The starting design was a 125-residue nanobody, modelled against a largely acidic patch of strands and loops on the ferredoxin component of the naphthalene 1,2-dioxygenase/salicylate 5-hydroxylase systems.

Target: MTQWLDAAAFDEIEDEDVMRFDHGGHTYAIYRVEDNVYASDGLCTHEHVQLSDGLVMGHVIECPKHNGRFDVRDGRPLCAPVCEKLKTYPAKVEGGRILIEV

Starting design: EVQLVESGGGVVQPGRSLRLSCAASGFHVSRRHMHWVRQAPGKGLEWIGNIDTGGNTEYNPSLKSLVTISRDDSTNTLYLQMNSLRAEDTAIYYCARARGKKPYPDFDYSLISSWGKGTLVTVSS

Predicted complex (target, then binder):
């Protein structure tokens, strides 16, 4: 059974922005693109660095260390030639709060 | 609301050390990429360094031996330790929250989403 976690206030994060969220010994990254929010595992699959320290450009998160890129909507890698897919989680804004389903 | 309030500035003698504080509210400093930036009189902005969400720091190479950035997550406070202060370190010092970073030397100030009001440090004999 999954549960929705209250991660942050929506107003805490700006357009094309990312923040770190830790829960239950696991790290996540939370993204905002316009008025939509997205969530993924917090560690880049390539280097195990925090994606929350990266750069959001549209729906793309760029890893801060080696410029690996993922689509925040589904976690698909956008770099060549070989990158592992990033696990994503459903996310929504409800009552001014960002919720993620884990 | 997001706020950043710097403190600890003032007049200090050359060769002394000084620690600046940045009290944050409305977000957690450990969840965001935080920067220190300064502006000397009549000069442009100069990036000092940052601390990422994992606690790793990066510094402007010209200042690297003189500064240390740290944070205290329990008080939600960012610090800038400055040693061996010189007259050229006279500036307004800002803490800043960013949406990300570009590697030095191409720091992009447009990525800063929130600025503090600044604290003045004057190094004078």
């Amino acid at each position: 059974m999954t549960q929705w976690l209250d991660a942050a206030a929506f107003d805490e994060i700006e357009d094309e922005d990312v923040m770190r969220f830790d829960h239950g010994g696991h790290t996540y990254a939370i993204y905002r693109v316009e008025d939509n929010v997205y969530a993924s595992d917090g560690l880049c699959t390539h280097e195990h660095v925090q994606l929350s320290d990266g750069l959001v450009m549209g729906h793309v998160i760029e890893c801060p260390k080696h410029n690996g890129r993922f689509d925040v909507r589904d976690g698909r890698p956008l770099c060549a030639p070989v990158c592992e897919k990033l696990k994503t989680y459903p996310a929504k804004v409800e009552g001014g709060r960002i919720l993620i389903e884990v | 609301e997001v706020q950043l309030v710097e403190s600890g500035g003032g007049v200090v003698q050359p060769g002394r050390s000084l620690r600046l504080s940045c009290a944050a509210s409305g977000f957690h400093v450990s969840r965001r990429h935080m920067h220190w930036v300064r502006q000397a009189p009549g000069k442009g902005l100069e990036w000092i360094g940052n601390i990422d969400t994992g606690g790793n720091t990066e510094y402007n190479p010209s200042l690297k031996s003189l500064v240390t950035i740290s944070r205290d997550d329990s008080t939600n406070t960012l610090y800038l330790q400055m040693n061996s202060l010189r007259a050229e370190d006279t500036a307004i010092y800002y803490c800043a929250r960013a949406r990300g970073k570009k590697p030095y030397p191409d720091f992009d100030y447009s990525l800063i989403s929130s600025w503090g009001k600044g604290t003045l440090v004057t190094v004078s004999s």

All structures and binding effects described here were computed, not measured. Residues are numbered sequentially along each chain, without an antibody numbering scheme.

In the binder's CDR1, Phe27 lay against target Glu12, Arg31 hydrogen-bonded to the backbone of target Ala7 and Arg20, and Arg32 formed a salt bridge with target Asp17. In CDR2, Thr53 hydrogen-bonded to target Arg20, Ser52 and Asp53, while binder Asp52 sat close to that last acid. From CDR3, Arg97 paired with target Glu14 and Arg99 rested on target Asp17.

## Round 1: His33Ala/Arg99Tyr

His33Ala/Arg99Tyr left predicted affinity about the same. Tyr99 kept the arginine's contact with target Asp17 and added a hydrogen bond to target Glu14, perhaps offsetting the lost charge. Binder position 33 only grazed target Asp53 with either side chain. The starting design remained the reference, the best design so far and the basis for the next round.

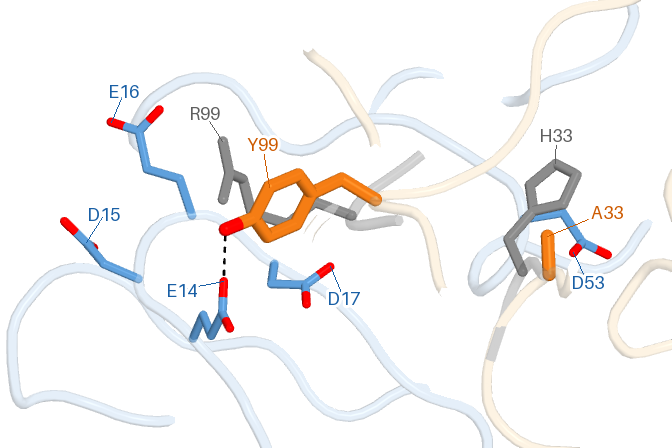
His33Ala/Arg99Tyr, with old side chains in gray, new ones in orange, and target Glu14 to Asp17 and Asp53 in blue. Dashes in these pictures mark polar contacts in a single prediction; the description keeps to bonds found in a majority of the models.

## Round 2: Phe27Asn/His33Ser

Phe27Asn/His33Ser was predicted to strengthen binding, and the variant became the reference. Asn27 gave up most of the ring's contact with target Glu12, and Ser33 remained at the fringe of target Asp53. The benefit may have been indirect: binder Arg32 gained hydrogen bonds to the backbone of target Val18 and Ser52, although binder Arg97 lost its salt bridge to target Glu14. Neither substitution could be credited separately.

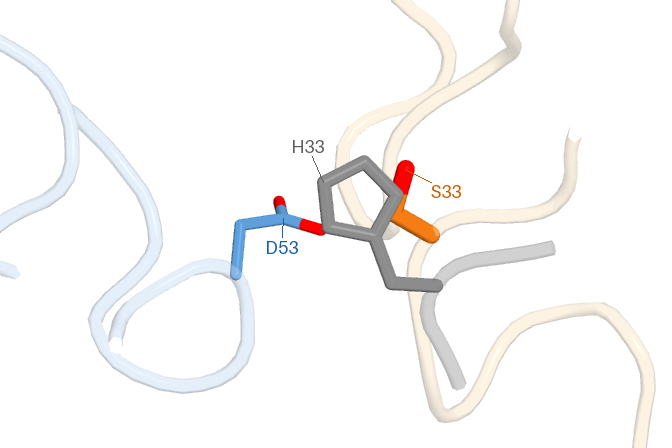
His33Ser beside target Asp53.

## Round 3: Arg99Tyr

With Arg99Tyr alone, predicted affinity fell sharply. In the new reference, Arg99 formed a salt bridge with target Glu14 and hydrogen-bonded to the backbone of target Asp15 and Glu16. The tyrosine variant could not be placed reliably. The arginine now did more than in round 1, which may explain why replacing it cost more.

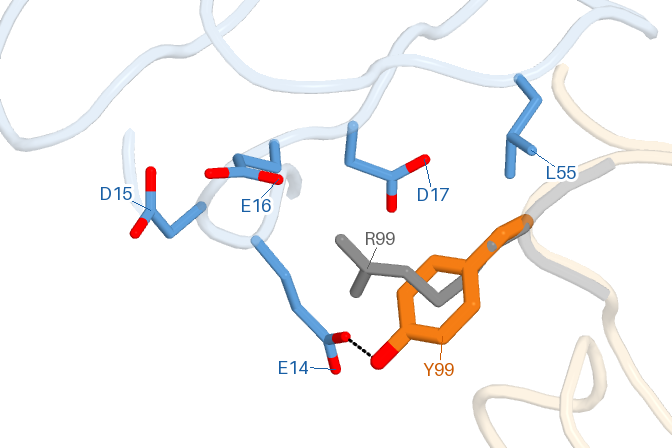
Arg99Tyr near target Glu14 to Asp17 and Leu55.

## Round 4: Ser33His/Arg99Tyr

Ser33His/Arg99Tyr was predicted to impair binding severely, and no dependable model of the complex emerged. Returning histidine to binder position 33, near target Asp53, did not rescue the tyrosine, so the loss of binder Arg99 remained the likelier cause.

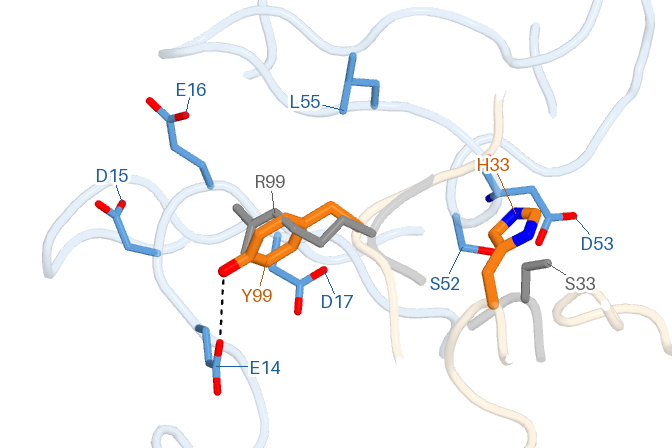
Ser33His/Arg99Tyr with target Glu14 to Asp17, Ser52 and Asp53.

## Round 5: Ser113Asp

The predicted effect of Ser113Asp was strongly negative. Ser113 had lain just within reach of target Glu14, and a carboxylate there would plausibly be repelled. The variant's placement was too uncertain to confirm this.

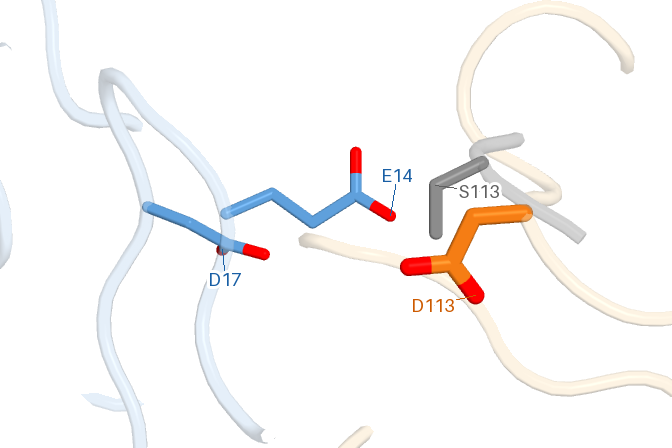
Ser113Asp near target Glu14 and Asp17.

## Round 6: Arg31Ser/Thr53Asn

Arg31Ser/Thr53Asn was predicted to weaken binding. Ser31 kept the main-chain pairing with target Arg20 but lost the arginine's salt bridge to target Glu12 and hydrogen bond to target Ala7. Asn53 still bonded to target Arg20 and Ser52 but let go of target Asp53. Binder Arg99 also lost its salt bridge, and either substitution could have been responsible for the decline.

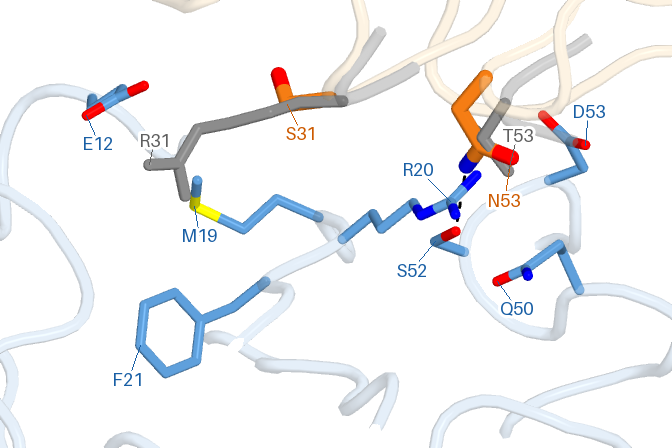
Arg31Ser/Thr53Asn among target Glu12, Met19, Arg20, Gln50, Ser52 and Asp53.

## Round 7: Ser30Trp/Gly100Thr

Predicted affinity fell steeply with Ser30Trp/Gly100Thr. Ser30 had only brushed target Arg20, as Gly100 had target Asp53 and Gly54. Both substitutions added bulk, but without a trustworthy structure the contacts could not show which mattered.

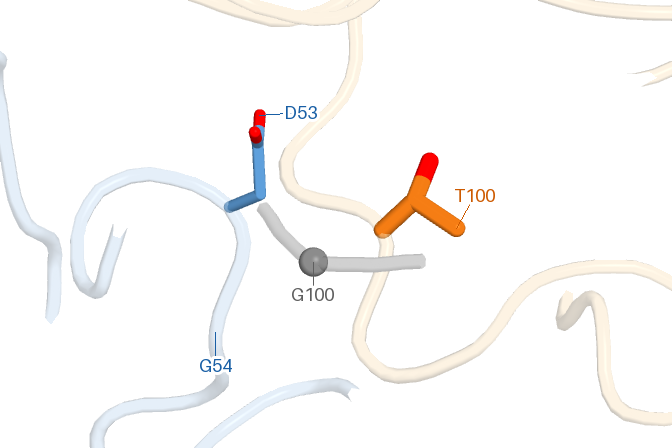
Gly100Thr beside target Asp53 and Gly54.

## Round 8: Ser113Leu

Ser113Leu had a negative predicted effect. The leucine made only glancing contact with target Glu14 and Asp17, while binder Arg32 traded its bonds to the backbone of target Val18 and Ser52 for one to target Glu12. Together with round 5, this suggested that a small, neutral polar group suited this acidic edge.

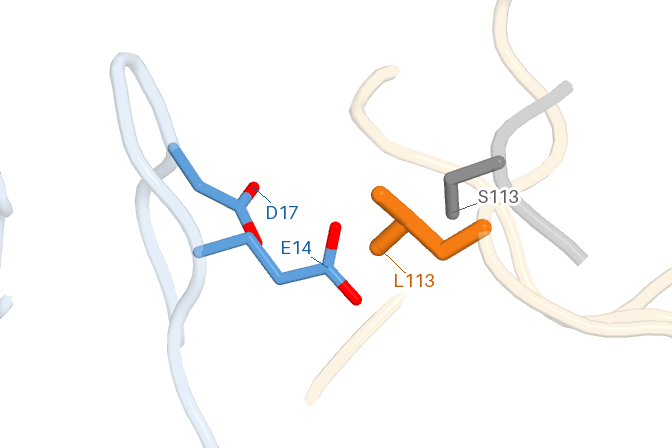
Ser113Leu near target Glu14 and Asp17.

## Round 9: Arg99Trp

Arg99Trp was predicted to weaken binding greatly, and the variant found no convincing position on the target. An uncharged indole probably could not replace the arginine's salt bridge to target Glu14 or its hydrogen bonds to the adjoining backbone.

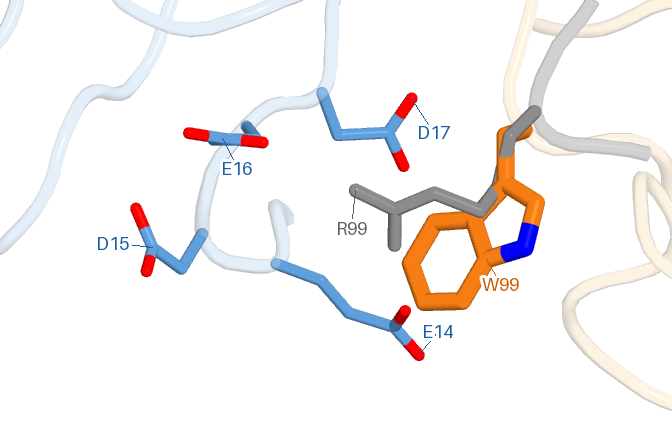
Arg99Trp laid onto the earlier design's pose, beside target Glu14 to Asp17.

## Round 10: Asp52Pro/Arg97Lys

Predicted affinity rose sharply with Asp52Pro/Arg97Lys, and both substitutions entered the reference. Pro52 removed a negative charge from beside target Asp53, whereas Lys97 gave up the salt bridge that Arg97 had by then formed with target Asp17. New backbone hydrogen bonds linked binder His28 to target Glu12 and binder Gly54 to target Asp53. Relief of repulsion was a plausible explanation, though this round did not isolate it.

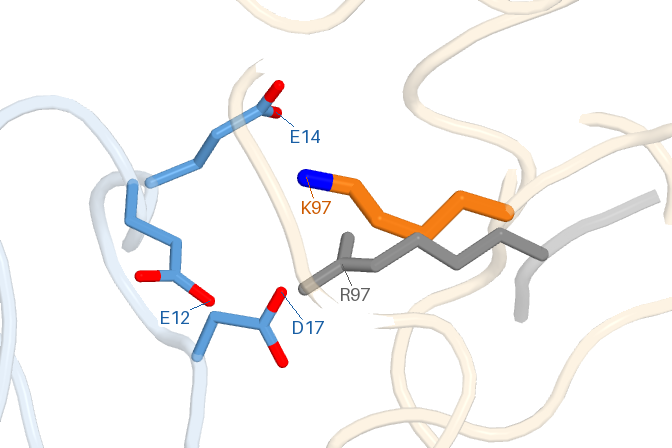
Arg97Lys near target Glu12, Glu14 and Asp17.

## Round 11: Pro52Arg

Pro52Arg had a large negative predicted effect. Despite its opposite charge, Arg52 lay against target Asp53 without forming a salt bridge. Backbone hydrogen bonds from binder His28 and Gly100 disappeared, and binder Arg71 came close to the like-charged target Arg20. The site apparently suited a compact, neutral residue better than either charge.

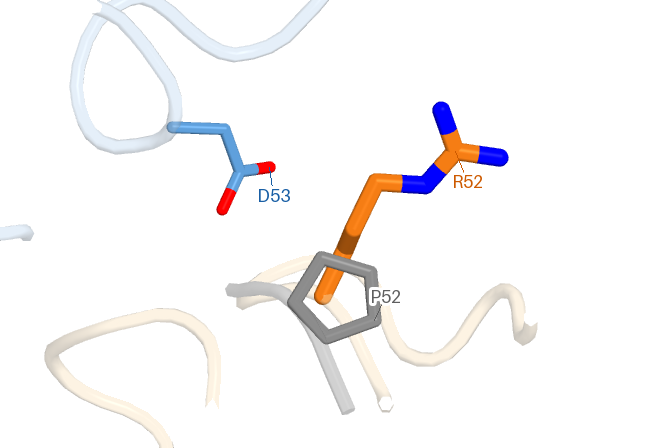
Pro52Arg beside target Asp53.

## Round 12: Gly54Tyr/Leu111Val

Gly54Tyr/Leu111Val was predicted to impair binding severely. Tyr54 leaned on target Gln50 but lost the glycine's backbone hydrogen bond to target Asp53, and new polar contacts from CDR3 did not compensate. Binder position 111 scarcely met target Leu55 in either form, so suspicion fell mainly on the tyrosine.

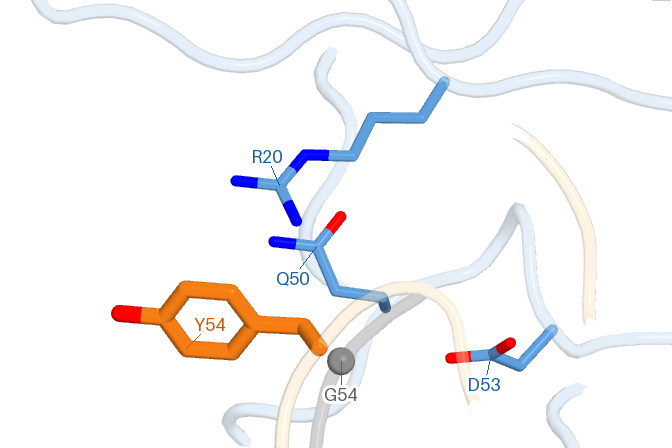
Binder Gly54Tyr with target Arg20, Gln50 and Asp53.

## Round 13: Lys97Arg/Tyr104Phe

The predicted effect of Lys97Arg/Tyr104Phe was roughly neutral, and the reference stood. Arg97 gained a hydrogen bond to the backbone of target Glu12 as binder His28 lost its bond to that residue. Binder position 104 had no lasting target contact either way. This tolerance of arginine pointed to Pro52 as the main contributor in round 10.

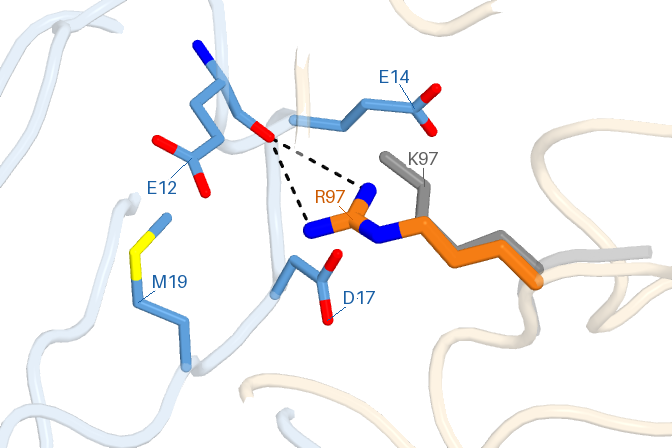
Lys97Arg with target Glu12, Glu14, Asp17 and Met19.

## Round 14: Thr53Trp/Arg99His

With Thr53Trp/Arg99His, predicted affinity fell far below the reference, and the complex could not be modelled with confidence. Thr53 had nestled among target Arg20, Ser52 and Asp53, where an indole might not fit. His99 also removed a dependable positive charge from beside target Asp17, so the cause remained ambiguous.

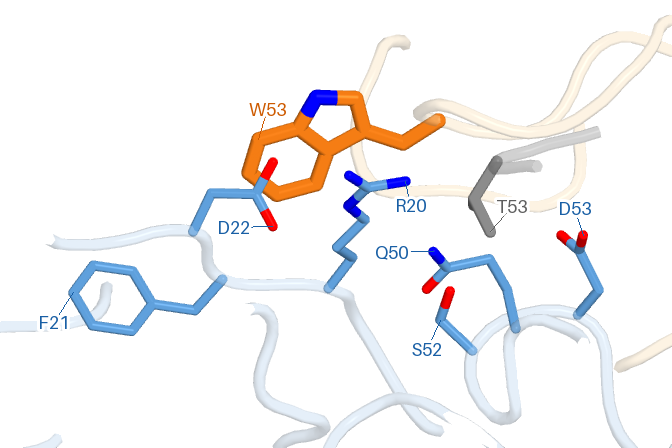
Thr53Trp among target Arg20, Gln50, Ser52 and Asp53.

## Round 15: Gly54Lys

Gly54Lys in the binder was predicted to weaken binding greatly. Like the earlier tyrosine, lysine contacted target Gln50 and forfeited the backbone hydrogen bond to target Asp53. Binder Arg71 also approached target Arg20. This single substitution suggested that CDR2 needed glycine's small size or backbone freedom.

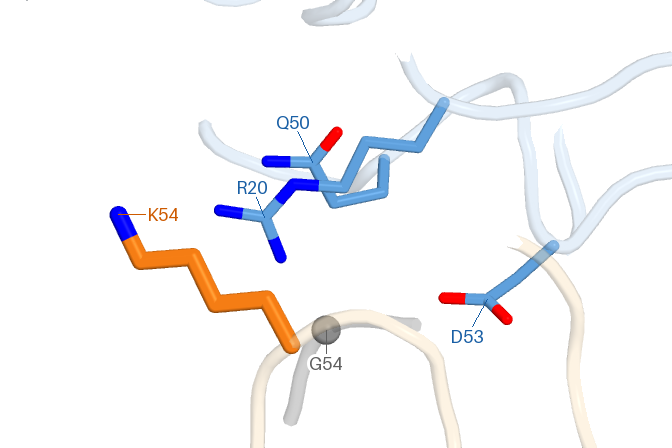
Binder Gly54Lys with target Arg20, Gln50 and Asp53.

## Round 16: Ser33Asn/Lys97Arg

Predicted affinity fell with Ser33Asn/Lys97Arg. Arg97 gained a salt bridge to target Glu14, but binder Arg32 lost its hold on target Val18, and binder His28 its bond to target Glu12. Since Arg97 had been tolerated in round 13, Asn33 may have disturbed CDR1, even though it hardly reached the target.

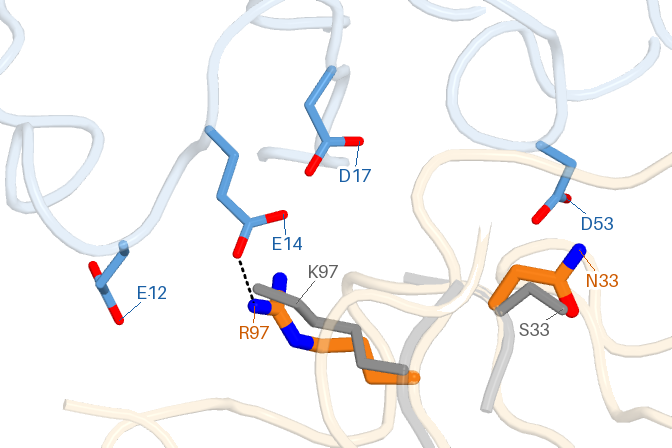
Ser33Asn/Lys97Arg with target Glu12, Glu14, Asp17 and Asp53.

## Round 17: Arg31Tyr/Gly54Leu

The predicted effect of Arg31Tyr/Gly54Leu was strongly negative. Tyr31 kept the main-chain pairing with target Arg20 and exchanged a hydrogen bond to target Ala7 for one to target Glu12. Leu54 met target Gln50 and lost the bond to target Asp53, as the other replacements of this glycine had. That alone might have explained the result, leaving the tyrosine's share unknown.

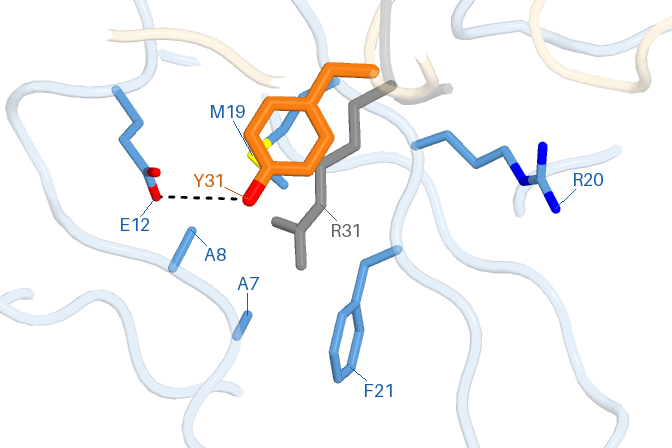
Arg31Tyr among target Ala7, Glu12, Met19 and Arg20.

## Round 18: Gly100Thr

Gly100Thr alone was predicted to improve binding and was carried into the reference. Thr100 made little contact and lost the glycine's main-chain hydrogen bond with target Gly54. Its neighbor Lys101, however, settled against target Gly54 and Leu55 and formed a salt bridge with target Glu62, suggesting that the branched residue had reshaped CDR3. The loss in round 7 might therefore have reflected Ser30Trp or the earlier sequence background.

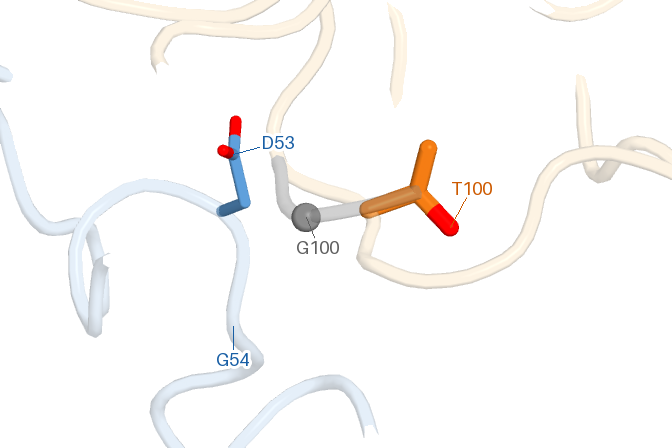
Gly100Thr next to target Asp53 and Gly54.

## Round 19: Arg32Lys/Arg99Phe

Arg32Lys/Arg99Phe was predicted to impair binding severely. Lys32 retained the salt bridge with target Asp17 but lost the hydrogen bonds to the backbone of target Ser52 and Gly54, which the broader guanidinium had spanned. Phe99 kept contact with target Asp17 but lost the polar links to target Glu14 and Glu16. Either loss could have contributed.

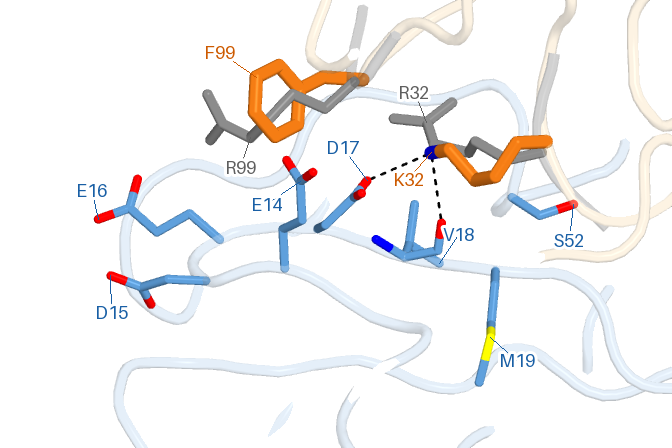
Arg32Lys/Arg99Phe with target Glu14 to Met19 and Ser52.

## The resulting design

The best design was that of round 18, carrying Phe27Asn/His33Ser/Asp52Pro/Arg97Lys/Gly100Thr. It ranked far above the start in predicted binding, and its interface was modelled with confidence.

Final design: EVQLVESGGGVVQPGRSLRLSCAASGNHVSRRSMHWVRQAPGKGLEWIGNIPTGGNTEYNPSLKSLVTISRDDSTNTLYLQMNSLRAEDTAIYYCAKARTKKPYPDFDYSLISSWGKGTLVTVSS

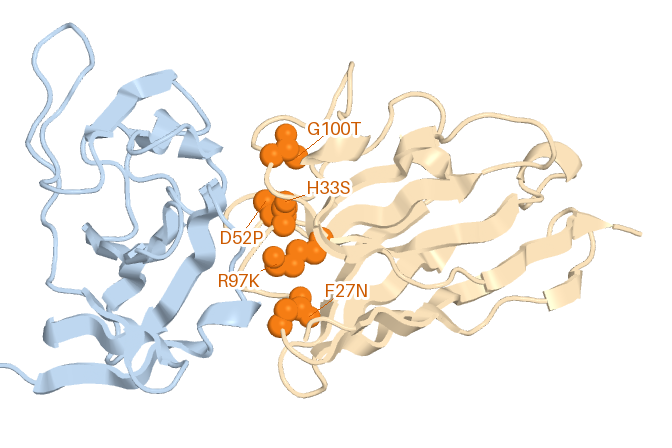
The final complex, with the target in pale blue, the binder in pale orange and side chains that differ from the start as orange spheres.

The predictions favored a binder that met the target's acids with positive side chains while also hydrogen-bonding to its backbone. Binder Arg31 followed the target strand at Met19 and Arg20, binder Arg32 and Lys97 paired with target Asp17, binder Arg99 with target Glu14, and binder Lys101 with target Glu62. Arginine appeared best suited to binder positions 31, 32 and 99, although the first two were changed only alongside other substitutions. Position 97 seemed to accept lysine or arginine, and threonine was preferred at 100 in the later background.

Around target Asp53, the predictions favored compact, uncharged binder residues: proline at 52, a hydrogen-bonding threonine at 53 and glycine at 54. Serine suited the marginal binder positions 33 and 113. The models argued against a charge at 52, bulk at 53 or 54, an aromatic ring in place of a well-engaged Arg99, and an acidic or large hydrophobic side chain at 113.